# Nanobody replacements at a SecB surface: predict, then check

The target is the protein-export chaperone SecB from *Hoylesella pleuritidis*, possibly one domain of it. SecB is known for holding unfolded proteins before they are exported. Every structure and every outcome here is calculated; nothing has been measured at the bench.

Target sequence: MEKAIFSFERYVFSEAHLMMSEIPDECALGIHFHPRGQFDPQTKIFSLVLEFKASYDKEKQSVEVIKVVLEADFIFNDIADINDIPDYFYPNSLAIIYPYIRSFISTLTLQANVHPIVLPTMNLSSLKDEFKAHTQEK

The binder is a nanobody, a single antibody domain that reaches its target mainly through three loops, CDR1 to CDR3. Numbers simply count along each chain as shown, not by an antibody scheme.

Starting nanobody: QVQLQESGGGLVQAGGSLRLSCAASGSTFGINAMGWYRQAPGKQRELVAVISSVEILYADSVKGRFTISRDNAKNTVYLQMDSLRPEDTAVYYCNAQSFGGQIPWYWGQGTQVTVSS

A model of the two together, with the target as the first chain:
Amino acid sequence: MEKAIFSFERYVFSEAHLMMSEIPDECALGIHFHPRGQFDPQTKIFSLVLEFKASYDKEKQSVEVIKVVLEADFIFNDIADINDIPDYFYPNSLAIIYPYIRSFISTLTLQANVHPIVLPTMNLSSLKDEFKAHTQEK
Amino acid sequence: QVQLQESGGGLVQAGGSLRLSCAASGSTFGINAMGWYRQAPGKQRELVAVISSVEILYADSVKGRFTISRDNAKNTVYLQMDSLRPEDTAVYYCNAQSFGGQIPWYWGQGTQVTVSS
């Protein structure tokens, strides 16, 4: 059998910030995901950072209530140049890690006894261009 | 807007059972999750249970005694409460979360549950 082009090696949640004690009962949260990457051609490790933020608007100002940062490593088998990373890697790597950040956010907010943020199944493929634009070679 | 209406509260003796219902109406298409919270006099409001298409979560204090369920066709969530204790006495509030570009929360008016010894 042919080896996969890349494999998911590890992840960690490096930041979790909750500022939810002042959230009005009648509000709506906006959510944002911000992916970025760094590729090391010597080790063939792609380091993905996915930032999640939730905020609401108060008097024309955005008030952040949660920030979570997930860091994940992928290793490429035969790729040593960032320009050779296939375009499908960017949406596919996000799809691989999304269940972890979804589960972490719901667990974190539940255990904090605040308004739980229960995210559905989501497709983050629309973030591909942002992800590529914020990906650098080491 | 989503409106939530609870029913099924009342007075019950310790060890008894009650079933709460909460029906959602209005703009229900975007509802992602529904759940139950409770607030006893002089206490903060606390989560009891929440259900979505991807998970069911319970507070530790009710695990094994309470069961949340949902009828998507009726936009209704249920809370089956068994082995009731006096410390379960509270106003029980239904909650719904919608999902789209934002996550608005909606609350019912609450239903009283009183568990006598």
């Amino acid at each position: 059998m042919e080896k996969a082009i890349f494999s998911f090696e590890r992840y960690v949640f490096s930041e979790a910030h909750l500022m939810m004690s002042e959230i009005p009962d009648e509000c709506a949260l906006g959510i944002h995901f911000h992916p970025r990457g760094q590729f090391d051609p010597q080790t063939k490790i792609f380091s993905l950072v996915l930032e999640f933020k939730a905020s609401y608007d108060k008097e024309k100002q955005s008030v952040e209530v949660i920030k979570v940062v997930l860091e994940a490593d992928f290793i490429f088998n035969d790729i040593a140049d960032i320009n050779d990373i296939p375009d499908y890697f960017y949406p596919n790597s996000l799809a691989i890690i999304y269940p972890y950040i979804r589960s972490f956010i719901s667990t974190l907010t539940l255990q904090a006894n605040v308004h739980p943020i229960v995210l559905p199944t989501m497709n983050l493929s629309s973030l591909k261009d942002e992800f590529k634009a914020h990906t650098q070679e080491k | 807007q989503v409106q939530l209406q609870e029913s099924g509260g009342g007075l019950v003796q310790a060890g008894g059972s009650l079933r709460l219902s909460c029906a959602a109406s209005g703009s229900t298409f975007g509802i992602n999750a529904m759940g139950w919270y409770r607030q006893a006099p002089g206490k903060q409001r606390e989560l009891v249970a929440v259900i979505s298409s991807v998970e069911i979560l319970y507070a530790d204090s009710v695990k094994g005694r309470f069961t949340i369920s949902r009828d998507n066709a009726k936009n209704t969530v249920y809370l089956q409460m068994d082995s009731l204790r006096p410390e379960d006495t509270a106003v029980y509030y239904c909650n719904a979360q919608s999902f789209g570009g934002q996550i608005p929360w909606y609350w019912g008016q609450g239903t009283q549950v009183t568990v006598s010894s």

## How the starting design sits

In the modelled complex, the long CDR3 does much of the work. Its I103 pairs backbone to backbone with the target's strand residue L29 and also rests against the target's I31. Nearby, the binder's F99 reaches the target's I31, P120 and M122, while W105 lies over C27, L29 and H115. The side chain of Q97 hydrogen-bonds to the target's backbone at P116 and V118.

The other loops cover neighboring ground. N32 in CDR1 bonds to the backbone of the target's V118 and touches P120. In CDR2, E55 hydrogen-bonds to S106 and L57 leans on L110, both on a target helix. From the framework, R45 forms a salt bridge with the target's D25.

Each design below changes the parent, meaning the best design so far. Try to guess each answer before reading it.

## G100→N

Q: G100 sits in CDR3 and has no steady contact with the target. What happens when this glycine becomes asparagine, which adds a small polar side chain?

A: The replacement is predicted to bind better, so N100 joins the parent. N100 makes no steady target contact either, so the contacts do not explain the gain. One possibility is that asparagine, less flexible than glycine, helps the loop hold its shape.

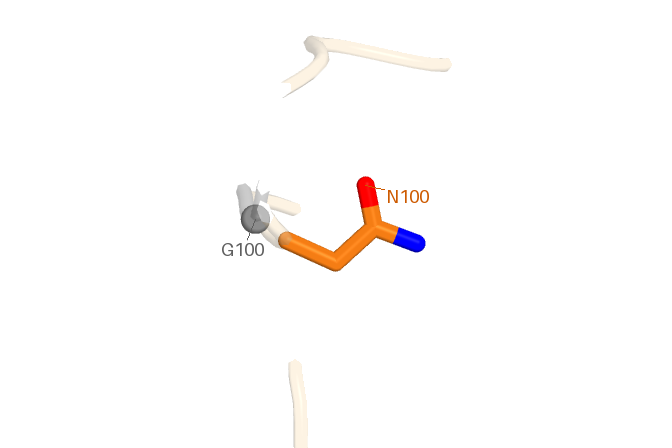
Close-up of G100→N, with the old side chain in gray and the new one in orange; target residues would be blue, but none is close enough to be drawn. Each close-up shows one of several predicted models, with close polar atoms joined by dashes; a bond that most other predictions lack is treated as absent in the text.

## L57→R

Q: L57, in CDR2, rests against S106 and L110 on the target's helix. Can a long, positively charged arginine take its place?

A: This design is expected to hurt binding badly, and the parent keeps L57. The model finds no placement it can trust for the variant, so there are no new contacts to read. A likely reason is that a charged side chain is a poor substitute for a greasy one beside the target's L110.

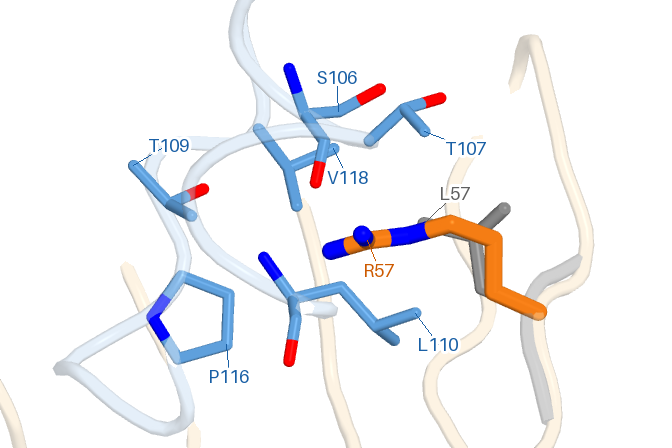
Close-up of L57→R, laid onto the earlier design's pose, with target residues S106, T107, T109, L110, P116 and V118.

## Q97→W

Q: Q97, in CDR3, uses its side chain to hydrogen-bond to the backbone of the target's V118, and it also lies against that residue. How does a bulky aromatic tryptophan do here?

A: It falls far behind in the prediction, and Q97 stays. Again the model offers no reliable placement. Tryptophan is much larger and mostly nonpolar, so it probably cannot stand in for glutamine's compact polar group.

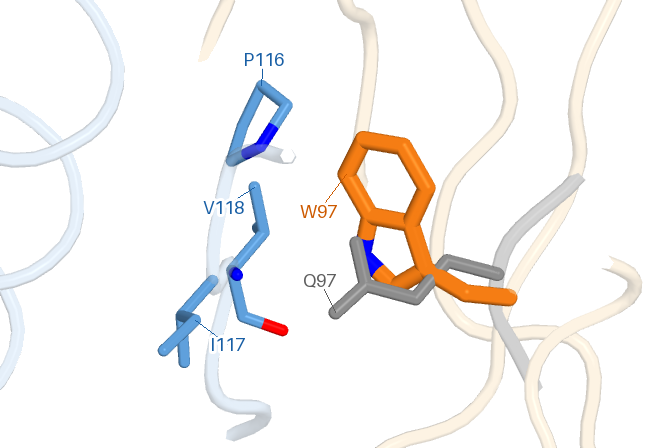
Close-up of Q97→W, laid onto the earlier design's pose, with target residues P116, I117 and V118.

## L57→I

Q: Back at L57, which touches the target's S106 and L110, the replacement is now isoleucine. It is just as greasy and has the same number of atoms, but it branches closer to the backbone. Is that near enough?

A: The design is predicted to bind worse than the parent, so leucine remains. I57 still meets L110 but no longer touches S106, and the binder's V50 loses its contact with the target's V118. The shape of the side chain, and not only its greasiness, seems to matter here.

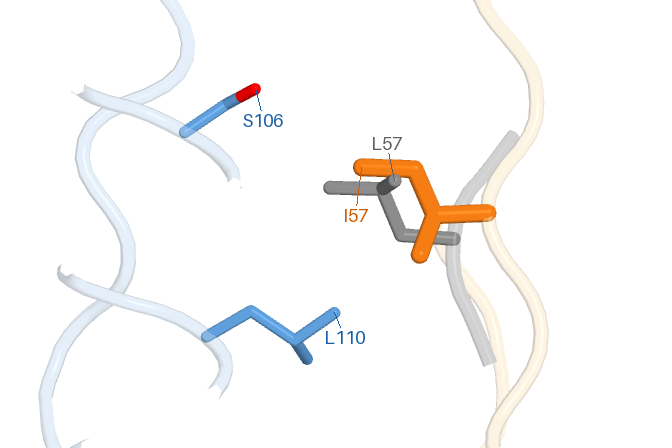
Close-up of L57→I, with target residues S106 and L110.

## G101→S

Q: G101, near the tip of CDR3, only grazes the target's I31. What does serine do here, adding one small hydroxyl-bearing side chain?

A: The replacement is predicted to be strongly deleterious, and the parent keeps G101. No dependable placement emerges, so the contacts cannot say why. The loop may need glycine's small size or its backbone freedom at this point.

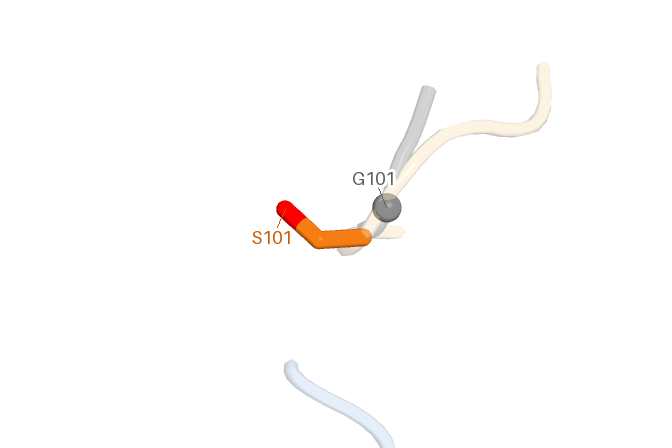
Close-up of G101→S; no target residue is close enough to be drawn.

## G101→F

Q: The same glycine, with its slight contact to the target's I31, is now swapped for phenylalanine. Does a large aromatic ring find a greasy surface to use?

A: Binding is predicted to weaken greatly, and G101 stays in the parent. The model cannot place this variant with confidence either. Bulk at this position is probably hard to accommodate.

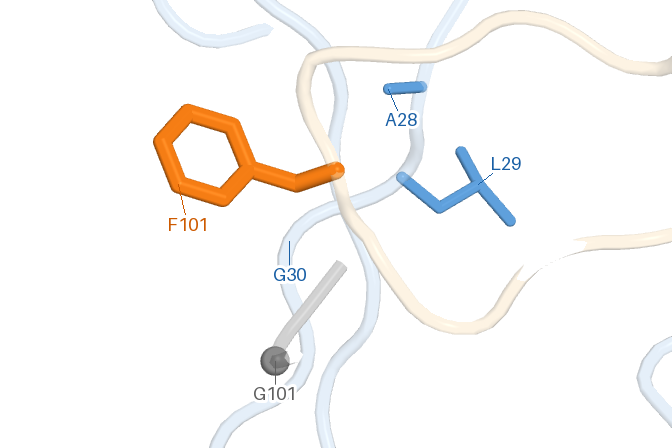
Close-up of G101→F, laid onto the earlier design's pose, with target residues A28, L29 and G30.

## G101→E

Q: Glutamate now replaces G101, which still only brushes the target's I31. What does a flexible, negatively charged side chain bring?

A: This one also comes out far behind in the prediction, leaving G101 in place. There is no trustworthy placement to inspect. Charge may add to the problem, but the simplest inference is again that a side chain of any kind is unwelcome.

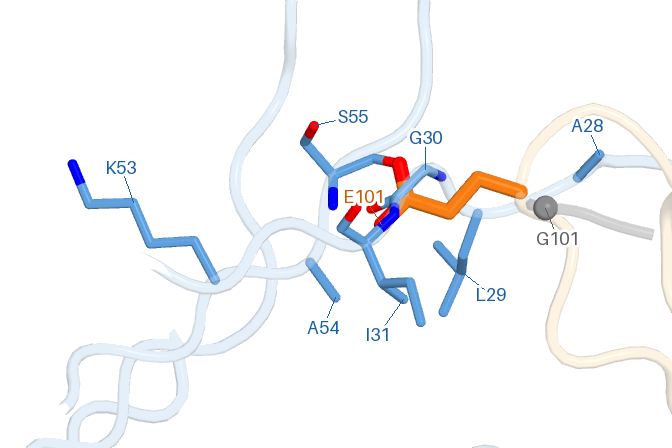
Close-up of G101→E, laid onto the earlier design's pose, with target residues A28, L29, G30, I31, K53, A54 and S55.

## P104→K

Q: P104, in CDR3, makes only light contact with the target's C27 and A28. What follows when this rigid, compact residue becomes a long, charged lysine?

A: The design comes out ahead in the prediction, and K104 is carried forward alongside N100. K104 rests more firmly against the target's A28. This happens even though two binder contacts elsewhere drop out, N32 with P120 and L57 with L110. Lysine's longer chain can probably cover the small alanine while its polar end stays in water.

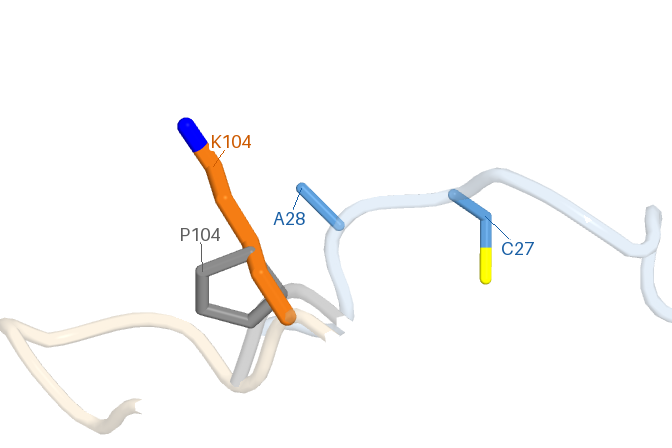
Close-up of P104→K, with target residues C27 and A28.

## K104→Y

Q: K104 now lies against the target's A28. Does tyrosine, which is aromatic and uncharged but still has a polar end, change the picture?

A: The replacement is predicted to be neutral, so the parent keeps K104. Y104 touches the same target alanine. That suggests a positive charge is not essential here, and that a long side chain with a polar end may be enough.

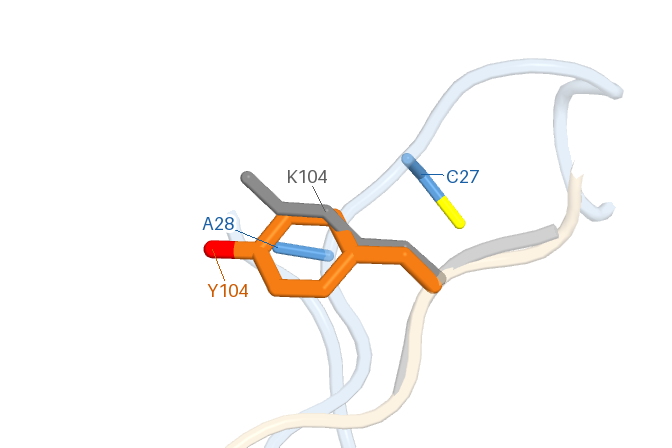
Close-up of K104→Y, with target residues C27 and A28.

## I103→G

Q: I103 pairs its backbone with that of the target's L29, and its side chain rests on I31. What if glycine removes the side chain and leaves only the backbone?

A: Binding is predicted to weaken, and I103 stays. The backbone pairing with L29 survives, but the contact with I31 is gone. Two binder contacts appear elsewhere, N32 with P120 and Q97 with the backbone of P116, yet they do not make up the difference. The lost greasy contact is the likely cost.

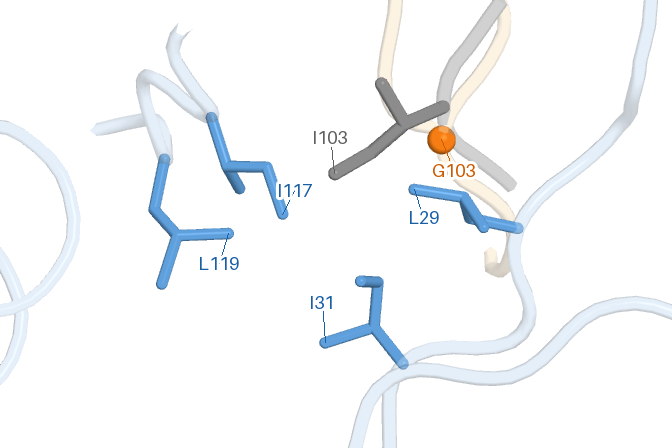
Close-up of I103→G, with target residues L29, I31, I117 and L119.

## W105→R

Q: W105 lies against the target's L29 and H115 near the end of CDR3. Can arginine, long and positively charged, replace this large aromatic residue?

A: It is predicted to bind better, and R105 joins N100 and K104 in the parent. R105 still touches H115, adds I23, and its side chain hydrogen-bonds to the backbone of the target's P24. Other contacts shift in both directions: N32, Y37 and L57 gain some, while A33, L47 and Q97 lose some. The new polar bond, which the tryptophan was not making, is a plausible source of the gain.

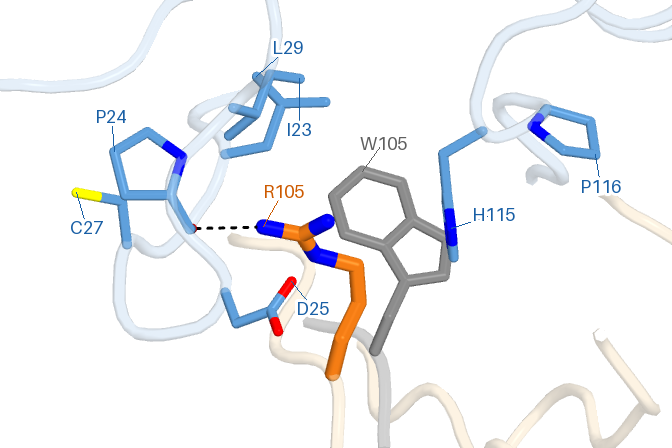
Close-up of W105→R, with target residues I23, P24, D25, C27, L29, H115 and P116.

## N32→R

Q: N32, in CDR1, hydrogen-bonds through its side chain to the backbone of the target's V118 and touches P120. Does a longer, charged arginine hold on as well?

A: This replacement is expected to hurt binding severely, so N32 remains. R32 still reaches P120 but loses the bond to V118. Several contacts elsewhere are exchanged, with I103 leaving L29 and W107 leaving D25. Arginine is probably too long to repeat the short asparagine's bond.

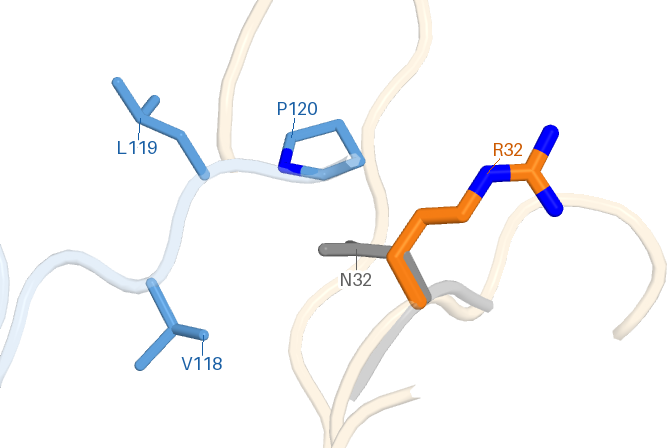
Close-up of N32→R, with target residues V118, L119 and P120.

## F99→I

Q: F99, in CDR3, spans three greasy target residues: I31, P120 and M122. Would isoleucine, greasy but smaller and not aromatic, serve as well?

A: The design is predicted to bind worse, and F99 is kept. I99 holds on to P120 and picks up L119, but it gives up I31 and M122. R105 gains a hydrogen bond to the backbone of P116, which does not rescue the design. The smaller side chain probably covers too little of this greasy patch.

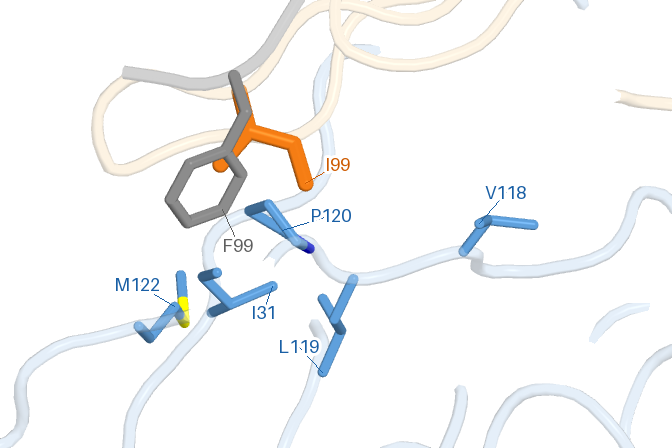
Close-up of F99→I, with target residues I31, V118, L119, P120 and M122.

## G101→V

Q: G101 now grazes both G30 and I31 of the target. Valine is compact and greasy, but its branch stiffens the backbone. How does it fare?

A: It is predicted to be highly deleterious, and the parent still has G101. V101 itself only skims I31. Around it, the binder loses contacts from N32 to P120, I103 to L29 and W107 to D25, while A33, Q44 and L47 gain some. The added side chain may disturb how the rest of the loop sits.

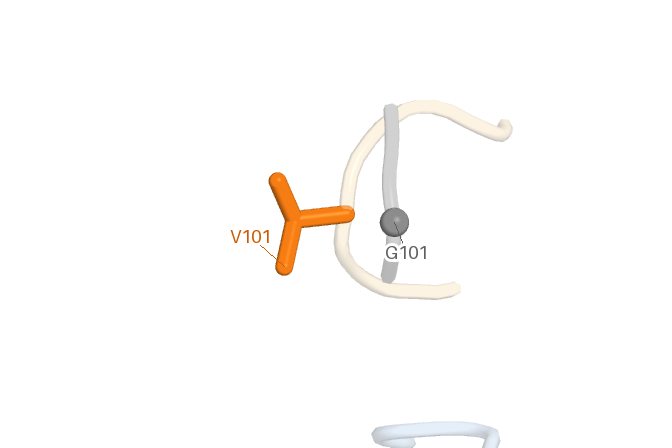
Close-up of G101→V; no target residue is close enough to be drawn.

## I103→F

Q: I103 pairs with the backbone of the target's L29 and rests against both L29 and I31. Does a larger, aromatic phenylalanine improve on it?

A: The replacement comes out far behind in the prediction, and I103 stays. F103 keeps the backbone pairing and even touches more of the target, adding I117 and V118 to L29 and I31. More contact does not mean better predicted binding here. The ring may simply be too large for the space, though the contacts alone do not show it.

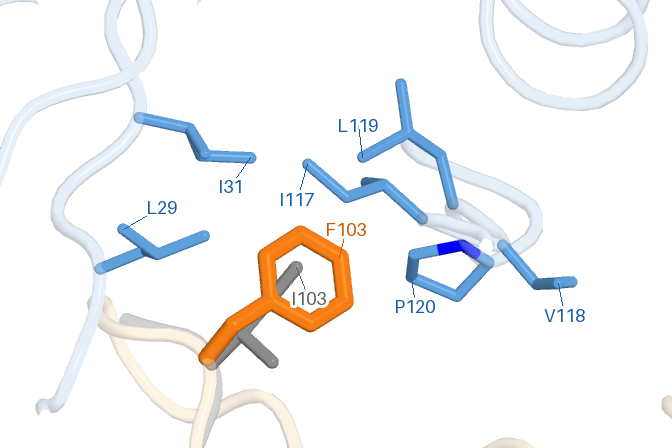
Close-up of I103→F, with target residues L29, I31, I117, V118, L119 and P120.

## The best design

The best design carries three replacements, G100→N, P104→K and W105→R, and is predicted to bind far better than the start.

Final nanobody: QVQLQESGGGLVQAGGSLRLSCAASGSTFGINAMGWYRQAPGKQRELVAVISSVEILYADSVKGRFTISRDNAKNTVYLQMDSLRPEDTAVYYCNAQSFNGQIKRYWGQGTQVTVSS

Its interface is modelled with moderate confidence. R45 keeps its salt bridge with the target's D25, and E55 now forms one with R102 while still bonding to S106.

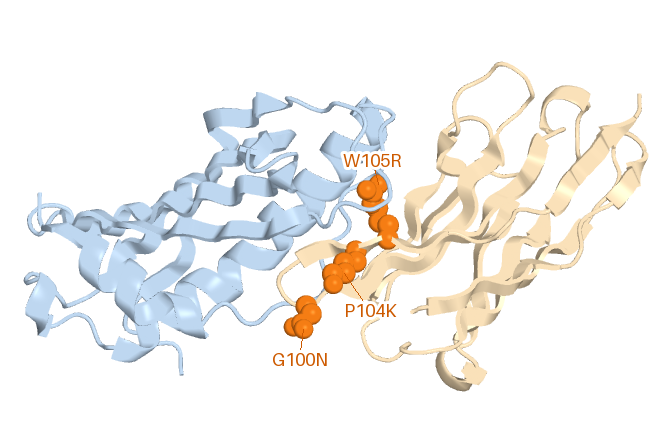
The whole final complex, with the target in pale blue, the binder in pale orange, and the side chains that differ from the start as orange spheres.

## What this target wants from a binder

The predictions favor a CDR3 that lies along the target's strand at L29 to I31 and fits the greasy loop from H115 to M122. At position 103, a mid-sized greasy side chain does best: glycine is too little and phenylalanine appears to be too much, though both keep the backbone pairing. At 99, they favor a broad aromatic over isoleucine. At 101, they favor glycine, since serine, phenylalanine, glutamate and valine all do far worse.

Polar side chains matter where the target offers its backbone. N32 and Q97 both bond to V118 in this way, and the one larger replacement tried at each is much worse. At 105, arginine is favored over tryptophan, probably through its bond at P24. At 104, lysine beats proline and tyrosine matches lysine, so length with a polar end looks more important than charge. Asparagine at 100 also helps, for reasons the contacts leave open.

Against the target's helix, position 57 favors leucine: isoleucine is worse and arginine much worse. The salt bridges from R45 and E55 look worth keeping, but no design here tests them.

Above all, the predictions advise against bulk at 101, against charge at 57, and against judging a replacement by its number of contacts alone.